Biochemist: The target is a TIGR00269 family protein, possibly just one domain of it: MKCGCGKKAVIFRRYEGLHLCKNCFCKSIEKRVKRTVRQNNMIKKDDRIAFGLSGGKDSSVVLYIMLQILKPMKADFFAFTIDEGIKGYRDGSIRIAKKLCKKLDVKYHIYSYKEHLGTTLDKKMEEVRKNPDLLQTNCSYCGVARRYLLNKVARDLKATKLCVGHNLDDETQTIIMNYVRGDMAKASRMGAITDYSIPKDGTFVPRIKPLRGIPEKEVTLYALLKGLDVQEDECPYASGIRFDVRDFLNSMEHKYPGIKFSVLESFDKMLPIVRTFVDKQKKKIRHCKKCGEPSSEEICNACKMWS

The starting design is a 68-residue minibinder: REFDFFLDFDYPDANTATLTAEDPDGKTLELTLTRDDNGTTITVVNPDADDEELFDIAVKYAARLFRR

Co-folded model of the target and the binder:
């Protein structure tokens, strides 16, 4: 099978009906990312951009491509990893992230659960299994702690933007999950940049998602073709409805190529309407009395769950 | 040897993925991945190539996409 340029293809894009060679494919990915960044005004001249590295493909690819924009701009940026303390899993991903940052000449920091929350995820989940009273919360222990630490890292290191590697599959899965759960507040905070309803006093740092228009299998292929050493992103404690939504979207994409793009585009068009509905609820942001981080409650979920 | 192998990966249903791989010489490898409650099984359907590199690349790509 051959690319339009005459070279042998490395991929067939079913949603476009095109065979692409290595060079045309990689350039098309880079072009799409750069276009997404420009069209959404993700980067300003005086930004300090934080990259969350997991050792997985998405975070590595987003850093690799974004440096093509940021280095010519002489922009201010750094990378970091959140260490949950998952034995056997996180050590390998940190080694991969350190190697990548050394290769790319990027400053790198590590923030641990143990240092900032007082314990590891492994130990917390053992405690939860032994105490049925702790199972009454609907909040994911991992998700709450990760969100809290991402914000803490950004504030401590004075980042103005947090760059995350959420790809098209991640975005569409979250869109569908929020819909079937009826969670309009979470839906209203989605978008290319997560700056809706955050206080202008700098208590939250906007997230940018340059890979949001790139299918997961194309991010994976890009990483392989560029020789990026990666580890799987999946937490051993991951479970639930997200896997069912992922499988549904994958089977729908098989039958109807391009449907994931349609999901994202339709949501982006409906987003202003969702936000109008949510604005009528007008809930104020507070600061946690224990840790000082932004919270909707007097004591934040992270402090309630991890104390 | 460069990484310009053809990789065609898809999900024909919720618990099944397929991968067709082709090296630059036209040798092919076809994998089926099936998931159940006990884990994921990888089946080589049509292994025309004895190219160890093609197999390693194909499995690596498929495993990264068809994770639990």
């Amino acid at each position: 099978m051959k690319c339009g340029c005459g070279k042998k293809a490395v991929i067939f894009r079913r949603y476009e009906g095109l065979h692409l060679c290595k060079n045309c494919f990689c350039k098309s990915i880079e072009k799409r990312v750069k276009r997404t960044v420009r069209q959404n005004n993700m980067i300003k001249k005086d930004d300090r951009i934080a990259f969350g590295l997991s050792g997985g493909k998405d975070s590595s690819v987003v850093l690799y491509i974004m440096l093509q924009i940021l280095k010519p701009m002489k922009a201010d940026f750094f990378a970091f990893t959140i260490d949950e303390g998952i034995k056997g899993y996180r050590d390998g991903s940190i080694r991969i992230a350190k190697k990548l940052c050394k290769k790319l000449d990027v400053k790198y920091h590590i923030y641990s659960y143990k240092e900032h929350l007082g314990t590891t995820l492994d130990k917390k989940m053992e405690e939860v299994r032994k105490n049925p009273d702790l199972l009454q919360t609907n909040c994911s222990y991992c998700g709450v702690a990760r969100r809290y630490l991402l914000n803490k890292v950004a504030r401590d290191l004075k980042a103005t933007k947090l760059c995350v590697g959420h790809n098209l599959d991640d975005e569409t899965q979250t869109i569908i999950m929020n819909y079937v759960r009826g969670d309009m507040a979470k839906a209203s905070r989605m978008g290319a940049i997560t700056d809706y309803s955050i206080p202008k006093d700098g208590t939250f740092v906007p997230r940018i998602k340059p890979l949001r228009g790139i299918p997961e299998k194309e991010v994976t292929l890009y990483a392989l073709l560029k020789g990026l050493d990666v580890q799987e992103d999946e937490c051993p404690y991951a479970s639930g409805i997200r896997f069912d939504v992922r499988d549904f979207l994958n089977s729908m994409e098989h039958k109807y190529p391009g449907i994931k793009f349609s999901v994202l585009e339709s949501f982006d068009k409906m987003l202003p309407i969702v936000r109008t509905f949510v604005d009528k609820q007008k809930k104020k942001i507070r600061h946690c009395k224990k840790c000082g981080e932004p919270s909707s409650e007097e004591i934040c979920n992270a402090c309630k769950m991890w104390s | 040897r460069e990484f310009d192998f053809f990789l065609d990966f898809d999900y024909p249903d919720a618990n099944t993925a397929t991968l067709t791989a082709e090296d630059p010489d036209g040798k092919t490898l076809e994998l089926t991945l099936t998931r159940d409650d006990n884990g994921t099984t990888i089946t080589v359907v049509n292994p025309d190539a004895d190219d160890e590199e093609l197999f390693d690349i194909a499995v690596k790509y498929a495993a990264r996409l068809f994770r639990r």

Where does it sit?

Structural biologist: Its first strand runs beside the target strand containing Val10, and its helix lies against target Glu216, Lys217, Thr220, Leu221 and Leu224. It also reaches a target helix bearing Arg246, Asp247, Asn250 and His254. All structures and binding effects here are computed rather than measured, reflecting how a structure prediction model judges the interface.

Biochemist: The first round is Tyr11Arg. What happens?

Structural biologist: Binder Tyr11, in a loop, rests against target Asn250. The change is predicted to weaken binding, so the starting design remains the incumbent, our best so far. Arginine keeps that contact and forms a salt bridge with target Asp247, but approaches target Arg246. Repulsion may offset the new pairing, and the binder helix also loses some packing.

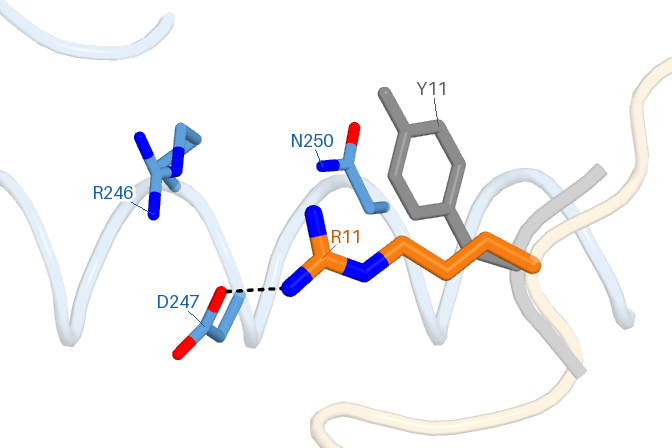
Tyr11Arg, with the old side chain gray, the new one orange, and target Arg246, Asp247 and Asn250 blue. Dashes in these pictures mark polar contacts in a single prediction; some don't hold up in repeat predictions, and the text doesn't count them.

Biochemist: What about Leu65Pro?

Structural biologist: Leu65, in the binder helix, lies against target Glu216, Lys217 and Thr220. Computed binding goes down, and leucine stays. Proline only grazes target Arg246, Asp247 and Asn250, while binder Tyr61 loses its hydrogen bond to the target backbone. Proline probably distorts the helix and shifts its seating.

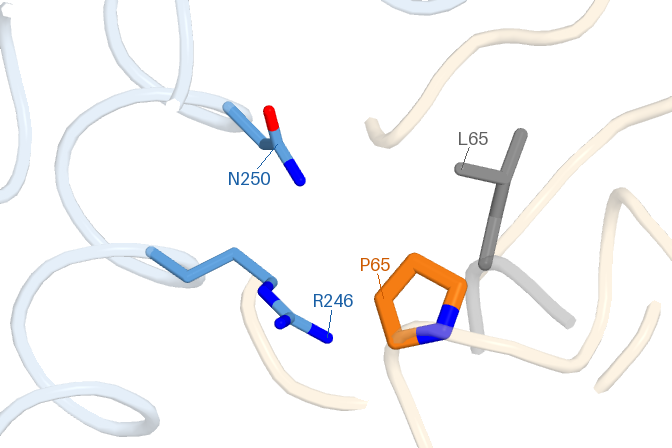
Leu65Pro near target Arg246 and Asn250, with the old binder laid onto the new pose.

Biochemist: And Asp10Gln?

Structural biologist: Asp10, on the binder's first strand, forms a salt bridge with target Arg14 and a hydrogen bond with target His254. This change is predicted to boost binding and gives a new incumbent. Glutamine hydrogen-bonds to both partners, and binder Glu22 now meets target Met1, though binder Asp8 loses its own bridge to Arg14. A longer, neutral side chain may fit better between the two partners.

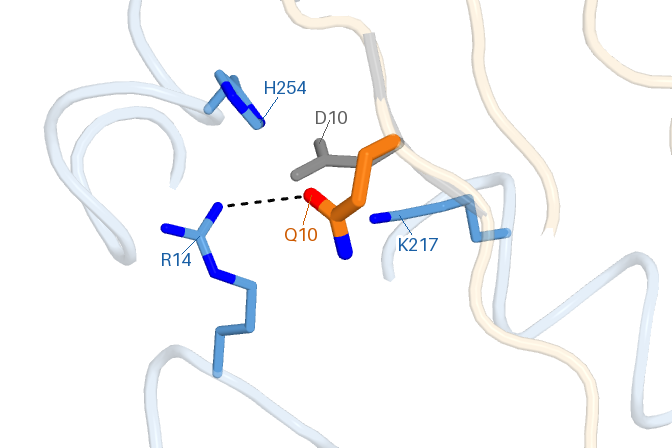
Asp10Gln with target Arg14, Lys217 and His254.

Biochemist: How does Leu7Trp fare?

Structural biologist: Leu7, on the same binder strand, makes a backbone-to-backbone hydrogen bond with target Val10. The variant is a poorer predicted binder and is dropped. Tryptophan keeps the bond and reaches target Leu221 and Leu224, but binder Phe3 loses its packing against target Leu225, as does binder Phe9 against target Lys217. The large ring may gain contacts at its neighbours' expense.

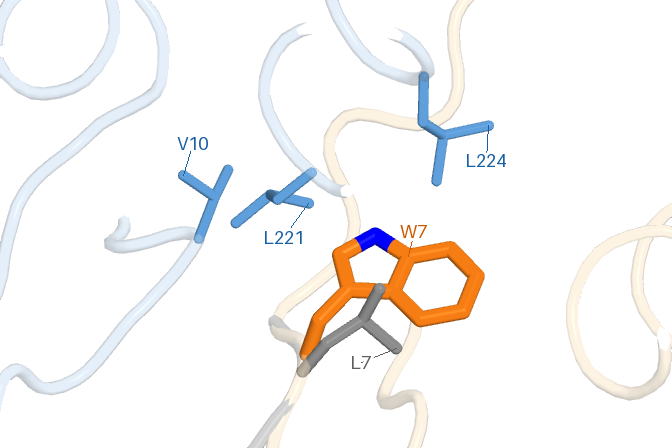
Leu7Trp with target Val10, Leu221 and Leu224.

Biochemist: What if Phe3Val, Leu7Phe and Leu65Gly come together?

Structural biologist: Binder Phe3, in a loop, covers target Leu221 and Leu225, while Leu7 and Leu65 make the strand and helix contacts already described. Computed binding falls sharply, and the incumbent stands. The variant cannot be placed reliably on the target. Lost hydrophobic surface and a more flexible helix are plausible causes, but no single change can be blamed.

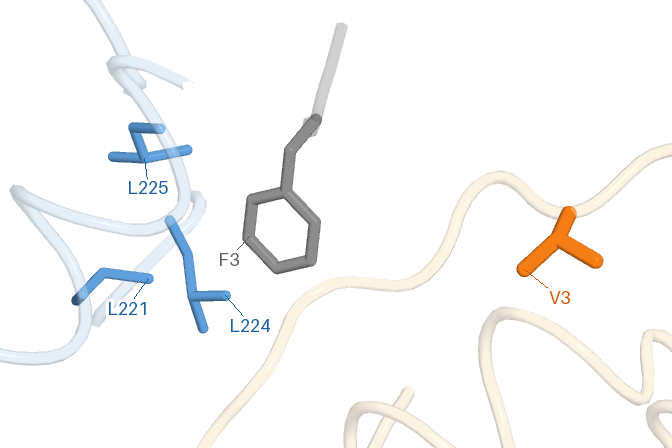
Phe3Val near target Leu221, Leu224 and Leu225, with the variant laid onto the earlier design's pose.

Biochemist: What does Asp4Glu do?

Structural biologist: Binder Asp4, in a loop, just brushes target Val10. The change is predicted to be harmless but brings no clear gain, so it is not kept. Glutamate only skims target Ala9 and Val10, suggesting that the extra length finds little to hold.

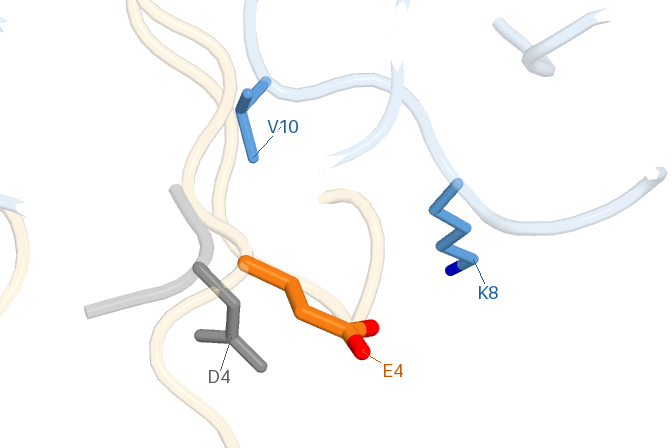
Asp4Glu with target Lys8 and Val10.

Biochemist: And Leu65Phe?

Structural biologist: Binder Leu65 still sits against target Glu216, Lys217 and Thr220. Phenylalanine is predicted to diminish binding greatly, so leucine remains. The ring makes only glancing contact with target Arg246, while binder Lys60 loses target Leu224 and binder Tyr61 loses target Leu221. Taken with the proline result, this suggests a need for a helix-friendly side chain of about leucine's size.

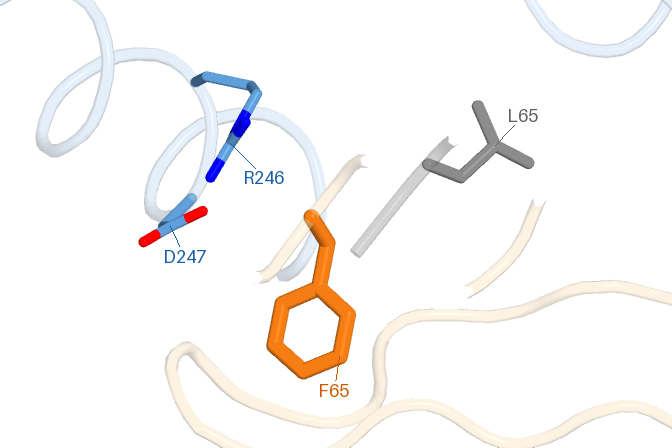
Leu65Phe near target Arg246 and Asp247, with the old binder laid onto the new pose.

Biochemist: The next round combines Glu2Arg, Tyr61Thr and Arg67Phe. What follows?

Structural biologist: Binder Glu2, in a loop, lightly touches target Lys22. Tyr61, in the binder helix, hydrogen-bonds to the backbone of target Lys217 and lies across Thr220, Leu221 and Leu224. Arg67, in the binder's tail, forms salt bridges with target Glu216 and Glu232. The combination is predicted to be very harmful and is discarded. No dependable binding arrangement emerges. Losing both aromatic packing and charge pairing could explain that, though the effects cannot be separated.

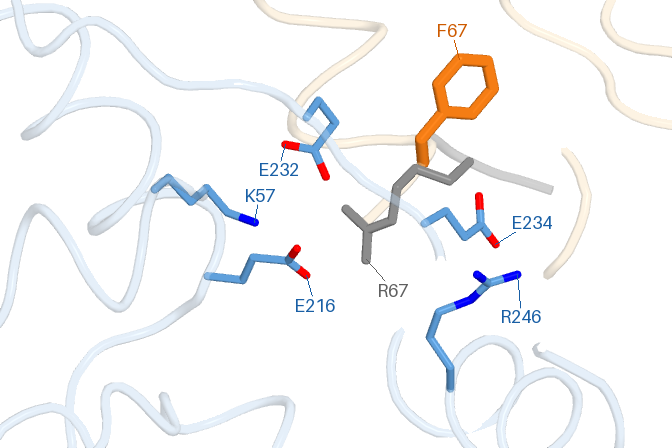
Arg67Phe near target Lys57, Glu216, Glu232, Glu234 and Arg246, with the variant laid onto the earlier design's pose.

Biochemist: What about Arg1Met, Glu2Asp and Glu52Pro together?

Structural biologist: Neither Arg1 at the binder's tip nor Glu52 in its helix has a consistent target contact, and Glu2 only grazes target Lys22. Computed binding goes up, and all three changes enter the incumbent. Asp2 forms a salt bridge with Lys22, Met1 brushes target Leu224, Leu225 and Gly227, and Pro52 has no steady partner. Binder Lys60 loses its contact with Leu224. The new bridge may help, but this round does not isolate it.

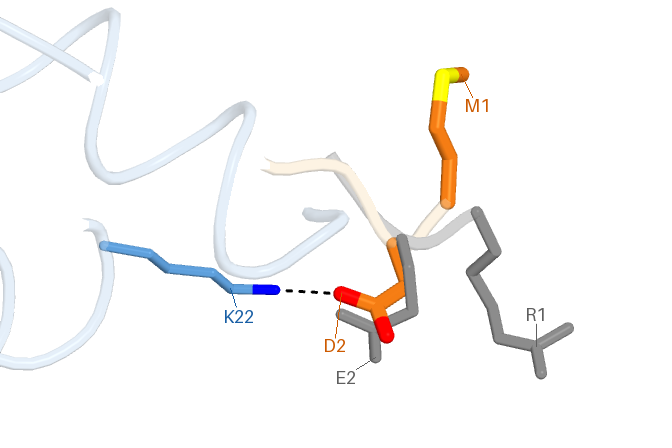
Glu2Asp and Arg1Met with target Lys22.

Biochemist: And Phe3Met, Leu7Glu and Asp13Asn?

Structural biologist: Binder Phe3 now rests on target Leu224 and Leu225, Leu7 pairs with the backbone of target Val10, and loop residue Asp13 skims target Ser251. This is a far poorer predicted binder, so the incumbent holds. Its position on the target is too uncertain to read contacts from. Removing a ring and adding a charge near the target's leucines might be costly, but the individual contributions are unknown.

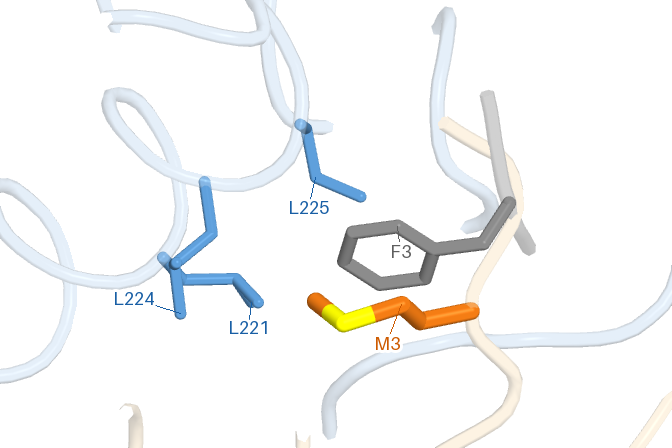
Phe3Met with target Leu221, Leu224 and Leu225.

Biochemist: How does Arg64Leu turn out?

Structural biologist: Arg64, in the binder helix, lies against target Thr220 and Val230 and forms a salt bridge with target Glu232. The change is predicted to strengthen binding and is carried forward. Leucine gives up the bridge but still touches those residues and adds target Gln231. Binder Lys60 regains target Leu224, and binder Asp8 regains its bridge to target Arg14. Nonpolar packing seems to matter more than charge at position 64.

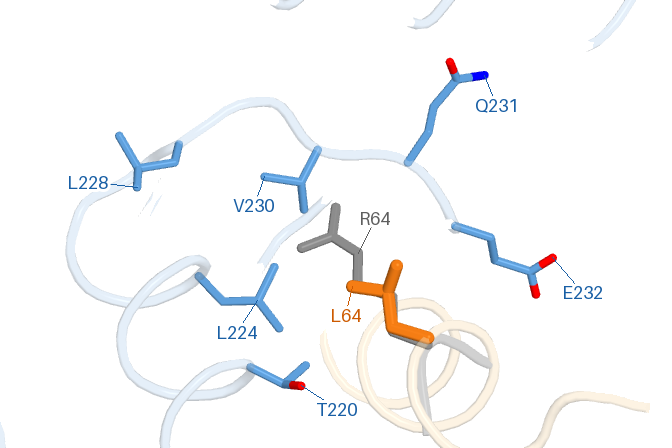
Arg64Leu with target Thr220, Leu224, Leu228, Val230, Gln231 and Glu232.

Biochemist: What happens with Arg35Ile?

Structural biologist: Arg35, on the binder's third strand, pairs with target Asp247 while sitting near the like charge of target Arg246. Computed binding goes down, so arginine stays. Isoleucine finds no lasting target contact, and binder Arg68 loses a backbone hydrogen bond to Arg246. The salt bridge apparently outweighs the nearby repulsion.

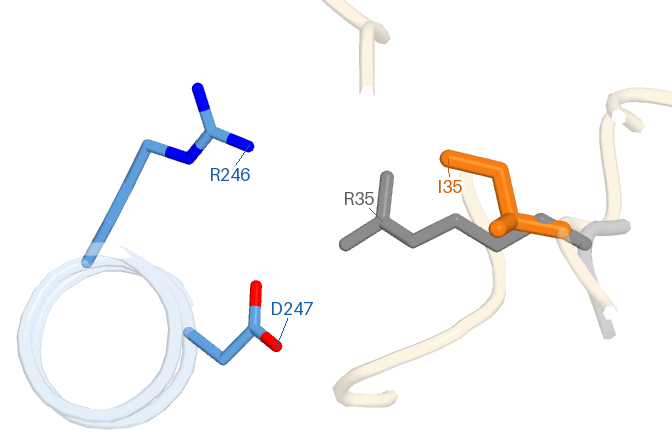
Arg35Ile with target Arg246 and Asp247.

Biochemist: And Asp8Arg?

Structural biologist: Asp8, on the binder's first strand, forms a salt bridge with target Arg14. Reversing its charge is predicted to be harmful, and the incumbent is unchanged. The new arginine merely brushes target Phe12, and binder Gln10 loses its packing against Arg14 and its hydrogen bond to target His254. A positive charge here probably unsettles that polar network.

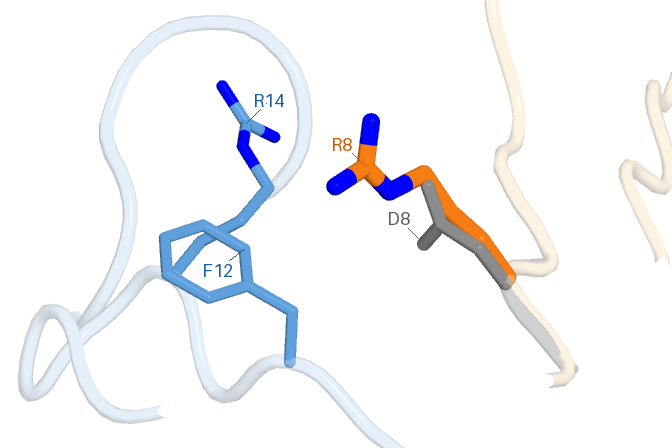
Asp8Arg with target Phe12 and Arg14.

Biochemist: What does Gly26Asp do?

Structural biologist: Gly26, on the binder's third strand, hardly touches target Lys8. Computed binding stays about level, and glycine is retained. Aspartate does form a salt bridge with Lys8, so the contacts alone do not explain the lack of gain.

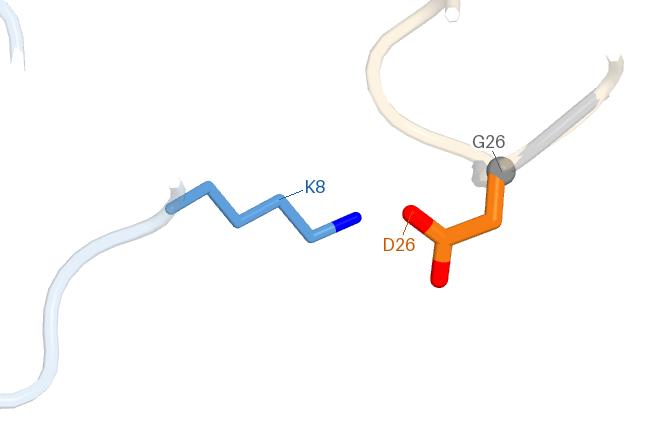
Gly26Asp with target Lys8.

Biochemist: Which design is best overall?

Structural biologist: The one carrying Arg1Met, Glu2Asp, Asp10Gln, Glu52Pro and Arg64Leu. It is a far better predicted binder than the start, with a confidently modelled interface. Its sequence is: MDFDFFLDFQYPDANTATLTAEDPDGKTLELTLTRDDNGTTITVVNPDADDPELFDIAVKYAALLFRR

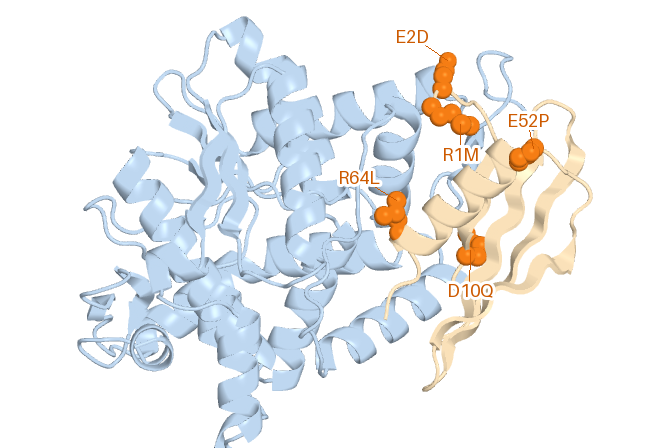
The whole final complex, with the target pale blue, the binder pale orange, and side chains that differ from the start as orange spheres.

Biochemist: So what does this target want from a binder?

Structural biologist: The predictions favor a largely hydrophobic helix face, with binder Tyr61, Leu64 and Leu65 gathered around target Thr220. Beside it, binder Phe3 covers target Leu224 and Leu225, binder Phe6 lies over target Ala9 to Phe12, and binder Leu7 pairs its backbone with target Val10. Single changes support leucine at binder positions 7, 64 and 65. The case for the aromatic rings is less direct, since Phe3 and Tyr61 change only in combinations and Phe6 is never varied.

Around that core, the predictions favor matched polar groups: binder Asp8 facing target Arg14, neutral Gln10 reaching target His254, and Arg35 facing target Asp247. Binder Asp2 with target Lys22, and binder Arg67 with target Glu216 and Glu234, may also contribute.

They argue against tryptophan at binder position 7, proline or phenylalanine at 65, arginine at 8 or 11, and isoleucine at 35. An added salt bridge does not guarantee better predicted binding, so judge each change by what happens across the whole interface.